A leucine ringed by glutamates projects from a helix of the target, a HicB-like antitoxin domain-containing protein, at the site examined here with a nanobody binder. All structures and effects on binding are computed estimates, and none has been tested by experiment.

Target sequence: MPRAFNVIIERDSEGYYVASVPELRGCHTQAKSLDTLMKRIREAIELCLEVEGETMPSQEFIGIQRVWVETASSHF

Starting nanobody sequence: QVQLVETGGGLVQAGGSLRLSCAASGRTLSDYHIAWFRQAPGTEREFVALILWFGMTAYADSVKGRFVISRDNDKNMAYLQMNSLKSEDTAIYYCGAVKGGSSGPRRRPSTYQYWGQGTQVTVSS

Modelled complex:
């Protein structure tokens, strides 16, 4: 039975796309294109499930929300 | 067709280190997963370590923290650095390769399409 995993995609300061999977510890990769990134993260997820077992999905996915906060660093 | 040749095996005392190399010819390994397996007499081929075509790695529990797999796509090479060797590590070590995107468990020997002839590692106490 297929399982879904959440993938967080960000772009770093050098222009690489970086993917991480919050449900699976250590499951991340990067690539110069989104197409390559998705191929890599799919294989990374598969390996994590094979090697370290699976994260039990026990909760309903509702969404991801970005929250803005002031930082303690220089705001001047 | 990919040809794989392992080198770097030998006799070493317990606690010592060895570095195995897996040289490929015929085709570049850049699109391939590479894995090391080992086989002691009277046993089945046992998973040791793997590195996916994009660099993600995994290790057998028995070698975690002692062995490091790596690859150098420019030289068409993969490596297994073996530290803190134990007598239980004595075996013939094989490198295997399978094209990325292929189905199947990455830690099973049957998943791998190409194999080297093996290199003997012997750890004396």
């Amino acid at each position: 039975m297929p399982r879904a995993f959440n993938v967080i995609i960000e772009r770093d300061s050098e222009g690489y796309y970086v993917a991480s999977v919050p449900e699976l510890r250590g499951c991340h990769t990067q690539a110069k294109s989104l197409d390559t990134l998705m191929k890599r993260i799919r294989e990374a997820i598969e390996l994590c499930l094979e090697v370290e077992g699976e994260t039990m999905p026990s909760q309903e996915f509702i969404g991801i929300q970005r929250v803005w906060v002031e930082t303690a660093s220089s705001h001047f | 067709q990919v040809q794989l040749v392992e080198t770097g095996g030998g006799l070493v005392q317990a606690g010592g280190s060895l570095r195995l190399s897996c040289a490929a010819s015929g085709r570049t390994l850049s699109d391939y997963h590479i894995a090391w397996f080992r086989q002691a007499p009277g046993t089945e081929r046992e998973f040791v370590a793997l590195i996916l075509w994009f660099g993600m790695t995994a290790y057998a529990d028995s070698v975690k923290g002692r062995f490091v797999i790596s690859r150098d796509n420019d030289k068409n090479m993969a490596y297994l650095q073996m530290n803190s060797l134990k007598s239980e590590d004595t075996a013939i070590y094989y490198c295997g390769a399978v094209k990325g995107g292929s189905s199947g468990p990455r830690r099973r020997p049957s998943t791998y399409q190409y194999w080297g002839q093996g290199t003997q590692v012997t750890v004396s106490s």

Numbering runs sequentially along each chain and follows no antibody scheme. All mutations are in the binder, and each variant is compared with the parent sequence, the best design up to that point.

The first variant carries His33→Asn in CDR1. The starting design has no reliable placement on the target, so His33 has no assignable contacts. The expectation is that the mutation greatly strengthens binding. Asn33 hydrogen-bonds to target Glu43, suggesting that a compact amide donor suits this carboxylate. This variant becomes the parent sequence.

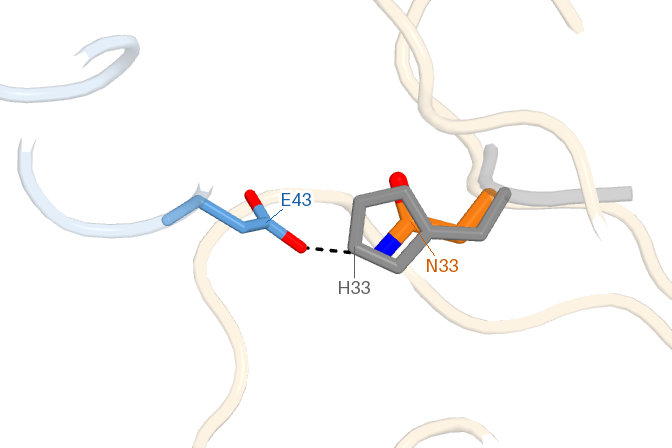
His33→Asn beside target Glu43, with the old side chain gray, the new one orange and target residues blue. The close-ups each come from a single predicted structure, whose polar contacts are dashed; a bond that most other predictions lack is treated as absent in the text.

Leu52→Val shortens a CDR2 side chain that rests against target Glu43 and Leu47. Modelled with the target, the variant appears to be a weaker binder. Val52 only grazes both residues, probably for lack of reach, and binder Arg107 loses a hydrogen bond to the backbone of target Glu50. Leu52 is retained.

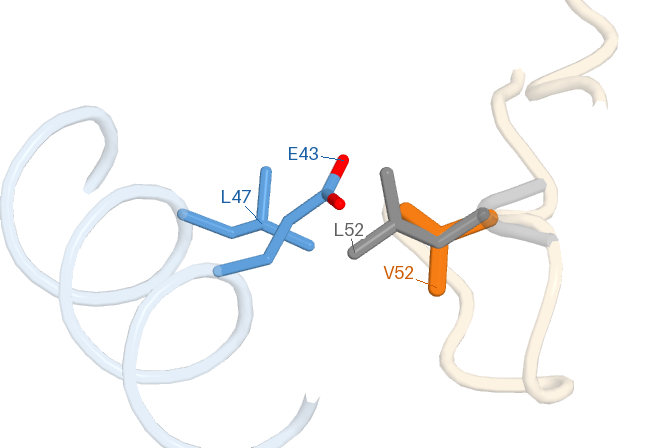
Leu52→Val with target Glu43 and Leu47.

Met56→Phe replaces a flexible CDR2 residue lying against target Ala44 and Leu47. The mutation pushes predicted binding downward. Phe56 meets target Cys48 instead, and the same Arg107 hydrogen bond disappears. With these neighbours, the rigid ring seems unable to settle where methionine does, and Met56 stays.

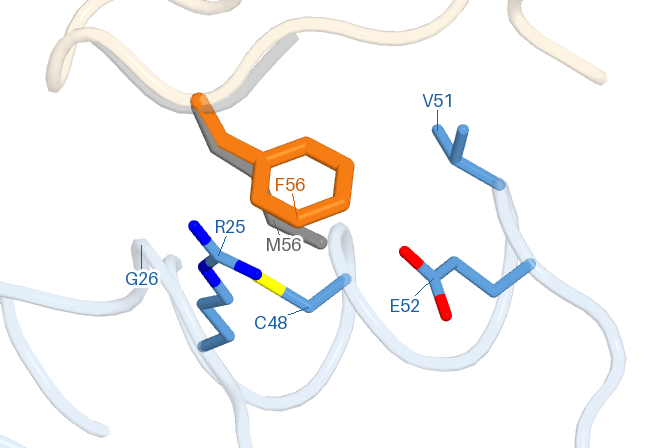
Met56→Phe near target Gly26, Cys48 and Val51, with the old binder superimposed on the new pose.

Met56→Tyr and Ala58→Tyr together alter CDR2 residues that both touch target Leu47, with Met56 also reaching Ala44. The variant is predicted to bind far less strongly. No dependable complex emerges, and the pair is dropped. Two large rings may crowd this patch, although neither is tested alone.

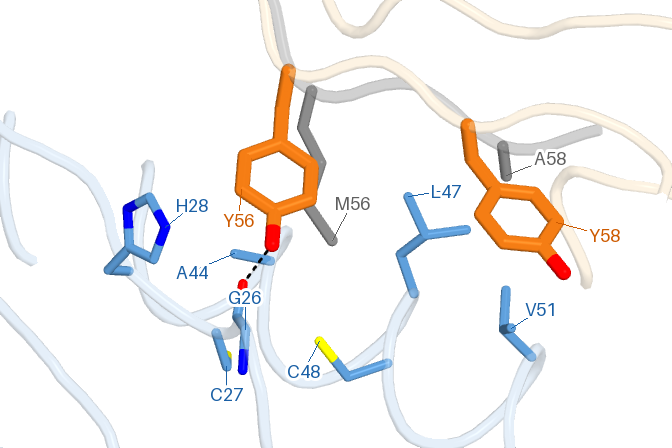
Met56→Tyr and Ala58→Tyr near target Cys27, Ala44, Leu47 and Val51.

Leu52→Lys puts a charge where leucine contacts target Glu43 and Leu47. The estimate is that this greatly weakens binding. The binder's placement becomes uncertain, and the mutation is discarded. Despite the nearby glutamate, the position seems to need nonpolar packing more than a complementary charge.

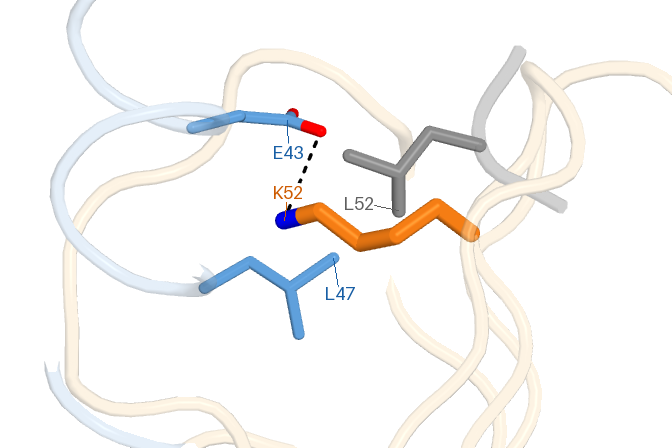
Leu52→Lys with target Glu43 and Leu47.

The next variant combines Trp53→Tyr and Ala58→Asn in CDR2. Trp53 leans on target Arg40 and hydrogen-bonds to Glu43, while Ala58 touches target Leu47. In the model, the variant is seemingly a stronger binder. Tyr53 keeps the Arg40 contact without the hydrogen bond, Asn58 still meets Leu47, and binder Arg107 loses its bond to the backbone of target Glu50. These contacts do not explain the gain, and neither mutation can be credited alone. Both enter the parent sequence.

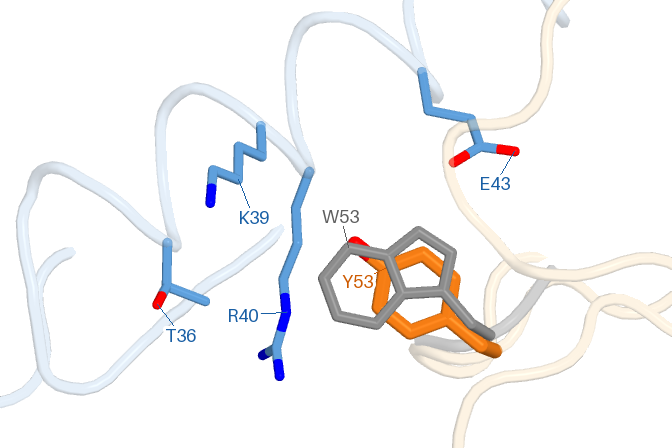
Trp53→Tyr near target Lys39, Arg40 and Glu43.

Phe54→Asp in CDR2 is paired with Arg107→Tyr in CDR3. Phe54 nestles among target Thr29, Arg40, Glu43 and Ala44. Arg107 lies against target Glu50 and Val51, and its own backbone hydrogen-bonds to Glu50. The pair drives computed binding sharply downward. The complex is no longer well defined, and neither change is kept. Replacing a ring with an acid beside Glu43 is a plausible cause, though the tyrosine may contribute.

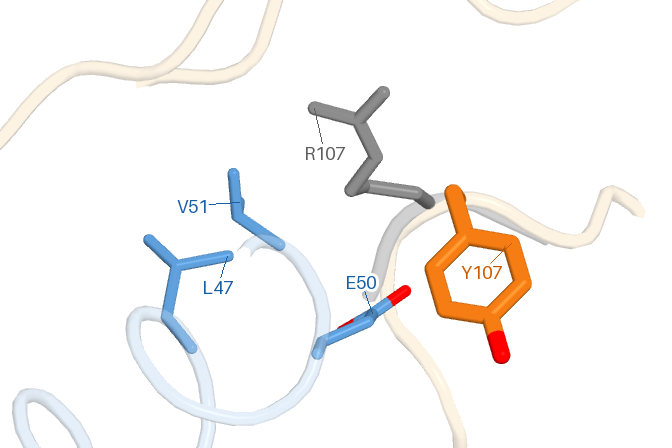
Arg107→Tyr near target Leu47, Glu50 and Val51, with the variant overlaid on the earlier pose.

Phe54→Leu alone changes the residue set among target Thr29, Arg40, Glu43 and Ala44. The variant is expected to bind much less strongly. It finds no convincing position on the target, so Phe54 stays. Hydrophobicity is apparently insufficient here, and the broad, flat ring may be needed to span the strand bearing Thr29 and the helix.

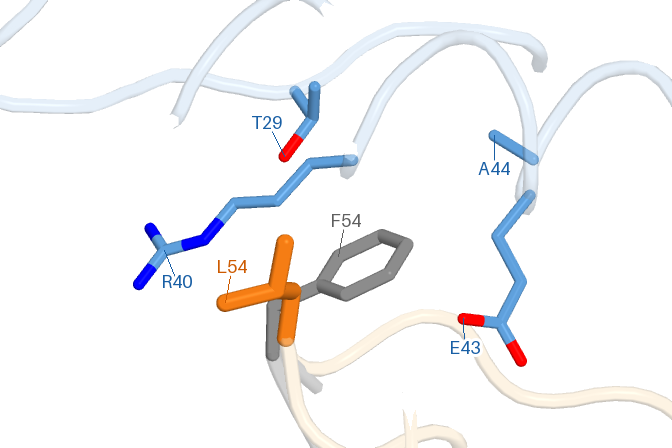
Phe54→Leu among target Thr29, Arg40, Glu43 and Ala44, overlaid on the earlier pose.

Leu52→Glu, Tyr53→Pro, Phe54→Leu and Arg108→Tyr are introduced together. The three CDR2 residues cover target Thr29, Arg40, Glu43, Ala44 and Leu47 between them, while Arg108 in CDR3 only brushes Glu50. The prediction is that the combination greatly weakens binding. No reliable complex forms, and the set is discarded. Phe54→Leu has this effect by itself, so little can be inferred about the others.

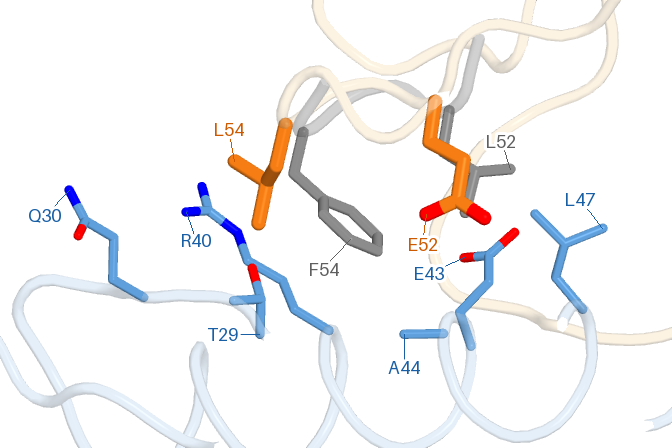
Phe54→Leu and Leu52→Glu near target Thr29, Arg40, Glu43 and Leu47, overlaid on the earlier pose.

Arg107→Val shortens the residue that contacts target Glu50 and Val51 and bonds to Glu50 through its backbone. The modelled variant looks like a much weaker binder. Val107 scarcely reaches either residue, and the hydrogen bond is gone. Binder Asn58 gains contact with target Val51, and binder Pro105 and Arg106 with target Glu50, but in this background these shifts apparently fail to compensate. Arg107 is retained.

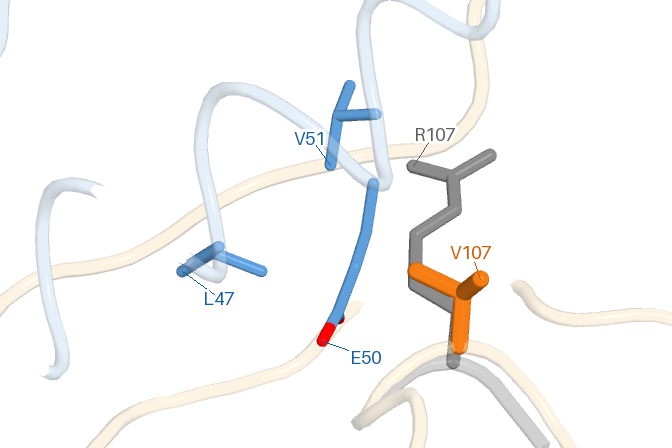
Arg107→Val with target Leu47, Glu50 and Val51.

Gly101→Ser, Pro105→Lys, Arg106→Lys and Arg107→His all fall in CDR3. The Gly101 backbone hydrogen-bonds to target Glu43, Pro105 grazes target Glu50, and Arg107 contacts target Glu50 and Val51. Arg106 forms salt bridges with target Glu43 and Glu46 and, like Arg107, bonds to Glu50 through its backbone. Together the mutations send predicted binding steeply downward. The placement becomes unreliable, and none is kept. Lysine may not reproduce arginine's multipoint bonding, or the loop may change shape, but the causes cannot be separated.

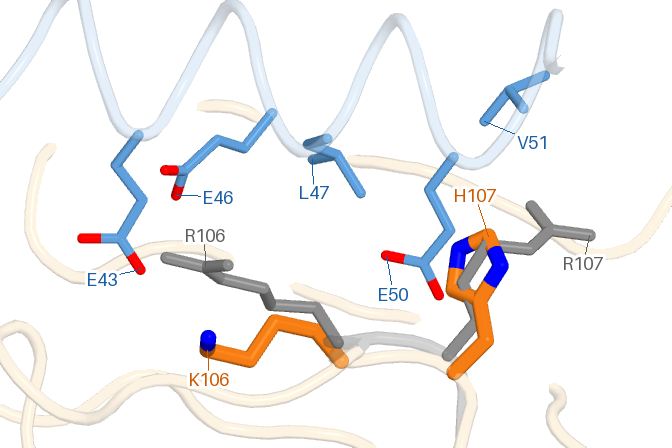
Arg106→Lys and Arg107→His near target Glu43, Glu46 and Glu50, overlaid on the earlier pose.

Tyr53→Glu and Phe54→Thr replace adjacent rings that both touch target Arg40, with Phe54 also meeting Thr29, Glu43 and Ala44. The variant probably binds far less strongly, according to the model. It lacks a credible binding position and is dropped. Any attraction between Glu53 and target Arg40 seems unable to offset the lost aromatic surface.

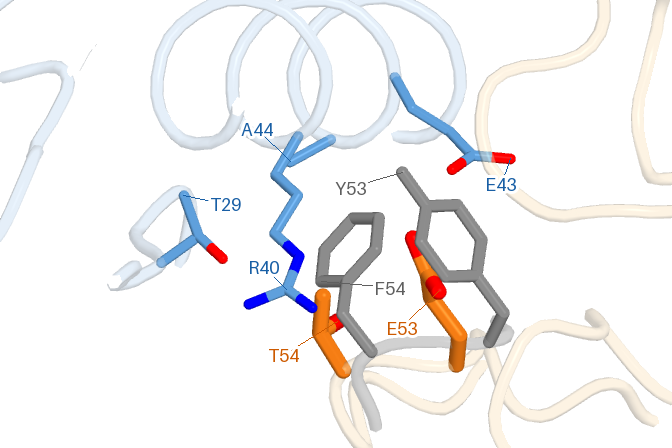
Tyr53→Glu and Phe54→Thr near target Thr29, Arg40, Glu43 and Ala44.

Gly101→Asp adds a side chain where the binder backbone hydrogen-bonds to target Glu43. The expectation is that it weakens binding. The hydrogen bond survives, but the new carboxylate sits close to that of Glu43, making repulsion the likely cause. Gly101 stays.

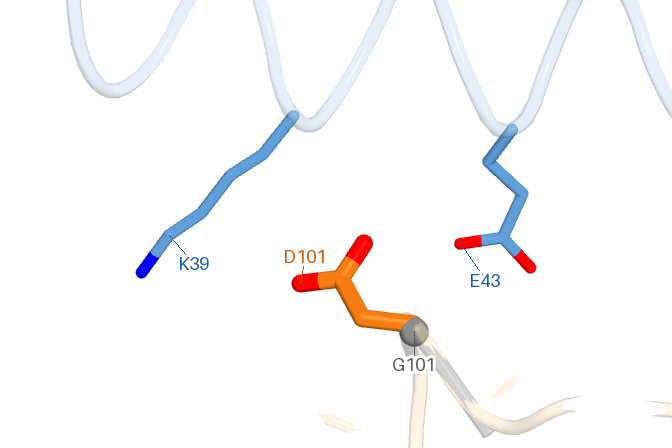
Gly101→Asp near target Lys39 and Glu43.

Another variant carries Asn33→His, Leu50→Trp, Phe54→Thr and Gly101→Arg. Asn33 and the Gly101 backbone bond to target Glu43, Leu50 in CDR2 touches target Leu47, and Phe54 sits among target Thr29, Arg40, Glu43 and Ala44. Modelled in complex, this is seemingly a far weaker binder. No trustworthy arrangement is found, and the parent sequence stands. Reverting position 33 and removing the Phe54 ring could each account for the result.

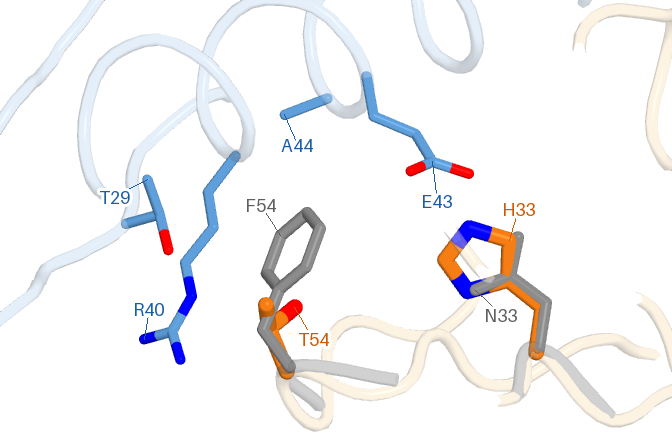
Phe54→Thr and Asn33→His near target Thr29, Arg40, Glu43 and Ala44, overlaid on the earlier pose.

Leu50→Val, Met56→Phe, Arg107→Val and Pro109→Ala are made together. Leu50 touches target Leu47, Met56 touches target Ala44 and Leu47, and Arg107 engages target Glu50 and Val51. Pro109 in CDR3 has no persistent contact. The combination pushes predicted binding upward.

Val50 keeps the Leu47 contact, Phe56 now spans target Cys27, Ala44, Leu47 and Cys48, Val107 rests on target Glu50, and Ala109 stays clear. Binder Asn58 gains target Val51 and Arg106 adds a salt bridge to target Glu50, while Phe54 loses Ala44. Met56→Phe and Arg107→Val each lowered predicted binding alone in earlier parents, so their effects appear to depend on context. The smaller Val50 may make room for the ring, though no variant isolates this. All four enter the parent sequence.

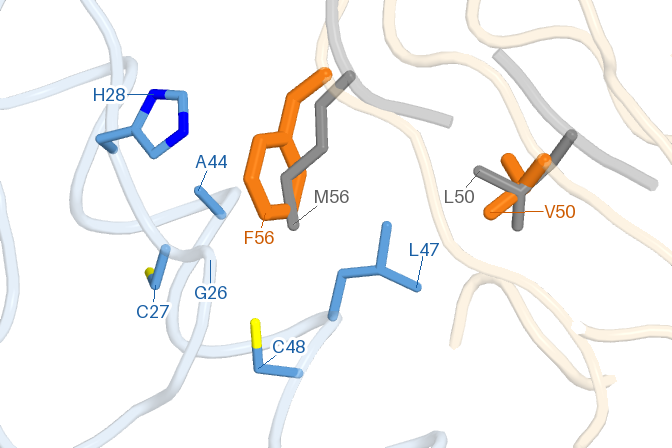
Met56→Phe and Leu50→Val near target Cys27, Ala44, Leu47 and Cys48.

Leu52→Lys and Phe54→Ile alter the residues contacting target Glu43 and Leu47, and target Thr29, Arg40 and Glu43, respectively. The variant is predicted to bind much less strongly. Its position on the target is unresolved, and it is discarded. This agrees with the earlier single mutations at both positions, suggesting that the new parent still depends on this nonpolar pair.

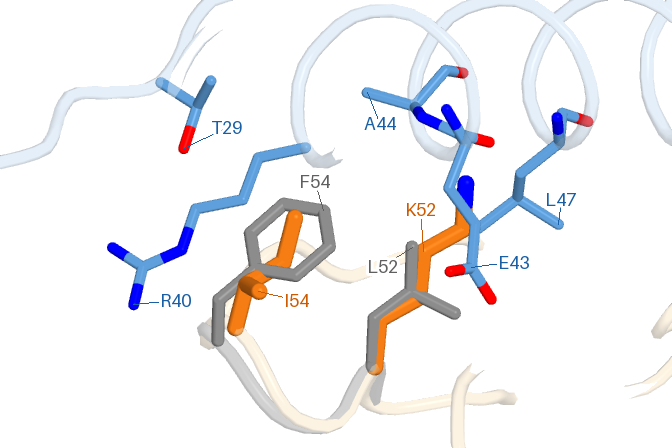
Leu52→Lys and Phe54→Ile near target Thr29, Arg40, Glu43 and Leu47, overlaid on the earlier pose.

Val98→Ala and Arg108→Leu change CDR3 residues with no lasting target contact in this parent. The estimate is that they leave binding about the same. Neither new residue engages the target, which likely explains the indifference, and the parent sequence is kept.

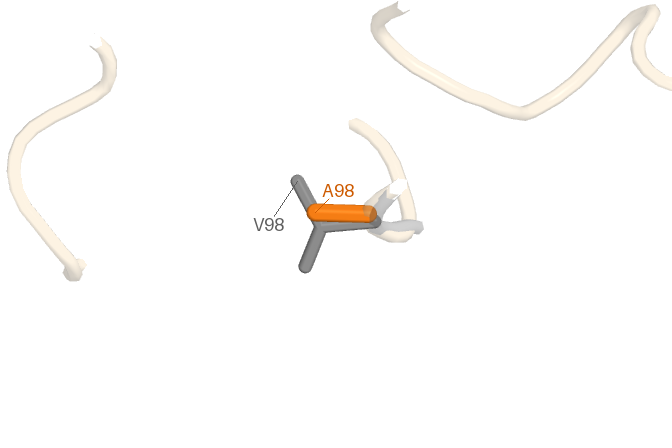
Val98→Ala, with no target residue near enough to be drawn.

Leu52→Pro places a cyclic residue where leucine meets target Glu43 and Leu47. In the model, the variant appears to be a much weaker binder. It cannot be placed with confidence and is not adopted. Proline lacks leucine's reach and may also distort the CDR2 backbone.

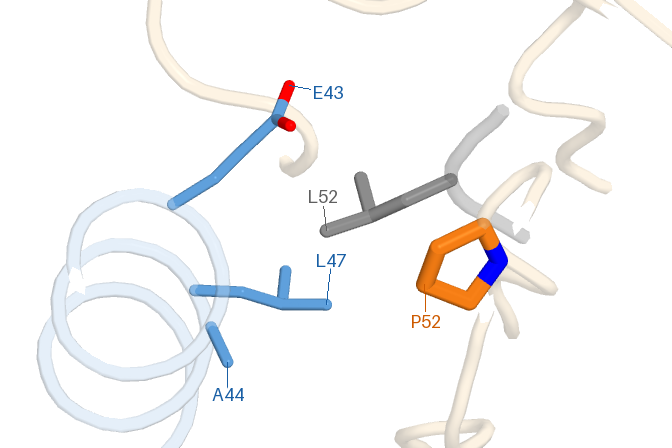
Leu52→Pro with target Glu43, Ala44 and Leu47.

The best design overall carries His33→Asn, Leu50→Val, Trp53→Tyr, Met56→Phe, Ala58→Asn, Arg107→Val and Pro109→Ala. It is predicted to bind far more strongly than the starting design, with moderate confidence in the modelled interface.

Final nanobody sequence: QVQLVETGGGLVQAGGSLRLSCAASGRTLSDYNIAWFRQAPGTEREFVAVILYFGFTNYADSVKGRFVISRDNDKNMAYLQMNSLKSEDTAIYYCGAVKGGSSGPRVRASTYQYWGQGTQVTVSS

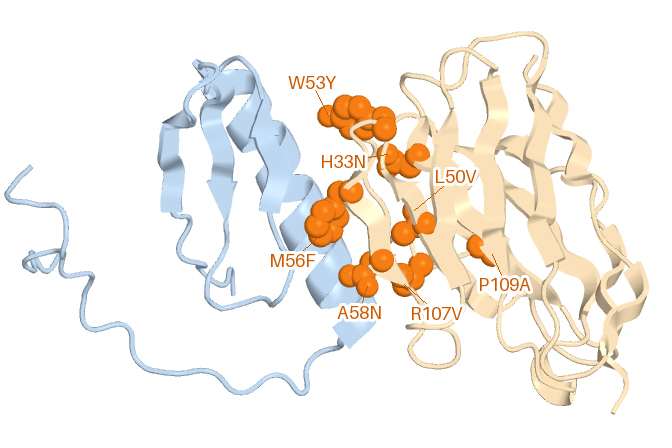
The final complex, with the target pale blue, the binder pale orange and side chains that differ from the start as orange spheres.

The predictions favor a binder that covers the target's nonpolar patch and offers hydrogen-bond donors and positive charge to the surrounding glutamates. Target Leu47 is enclosed by binder Val50, Leu52, Phe56 and Asn58, while Asn58 and framework Phe47 cover target Val51. Binder position 52 favors leucine over shorter, charged or cyclic replacements, and position 54 favors phenylalanine against target Thr29, Arg40 and Glu43. Target Glu43 takes hydrogen bonds from binder Asn33 and the Gly101 backbone, and binder Arg106 bridges target Glu43, Glu46 and Glu50, with Pro105 and Val107 resting on Glu50.

The models argue against an acid at binder position 101, loss of the Phe54 ring, and paired tyrosines at 56 and 58. They favor Phe56 and Val107 only in the combination that includes Val50 and Ala109, so these positions are best judged together.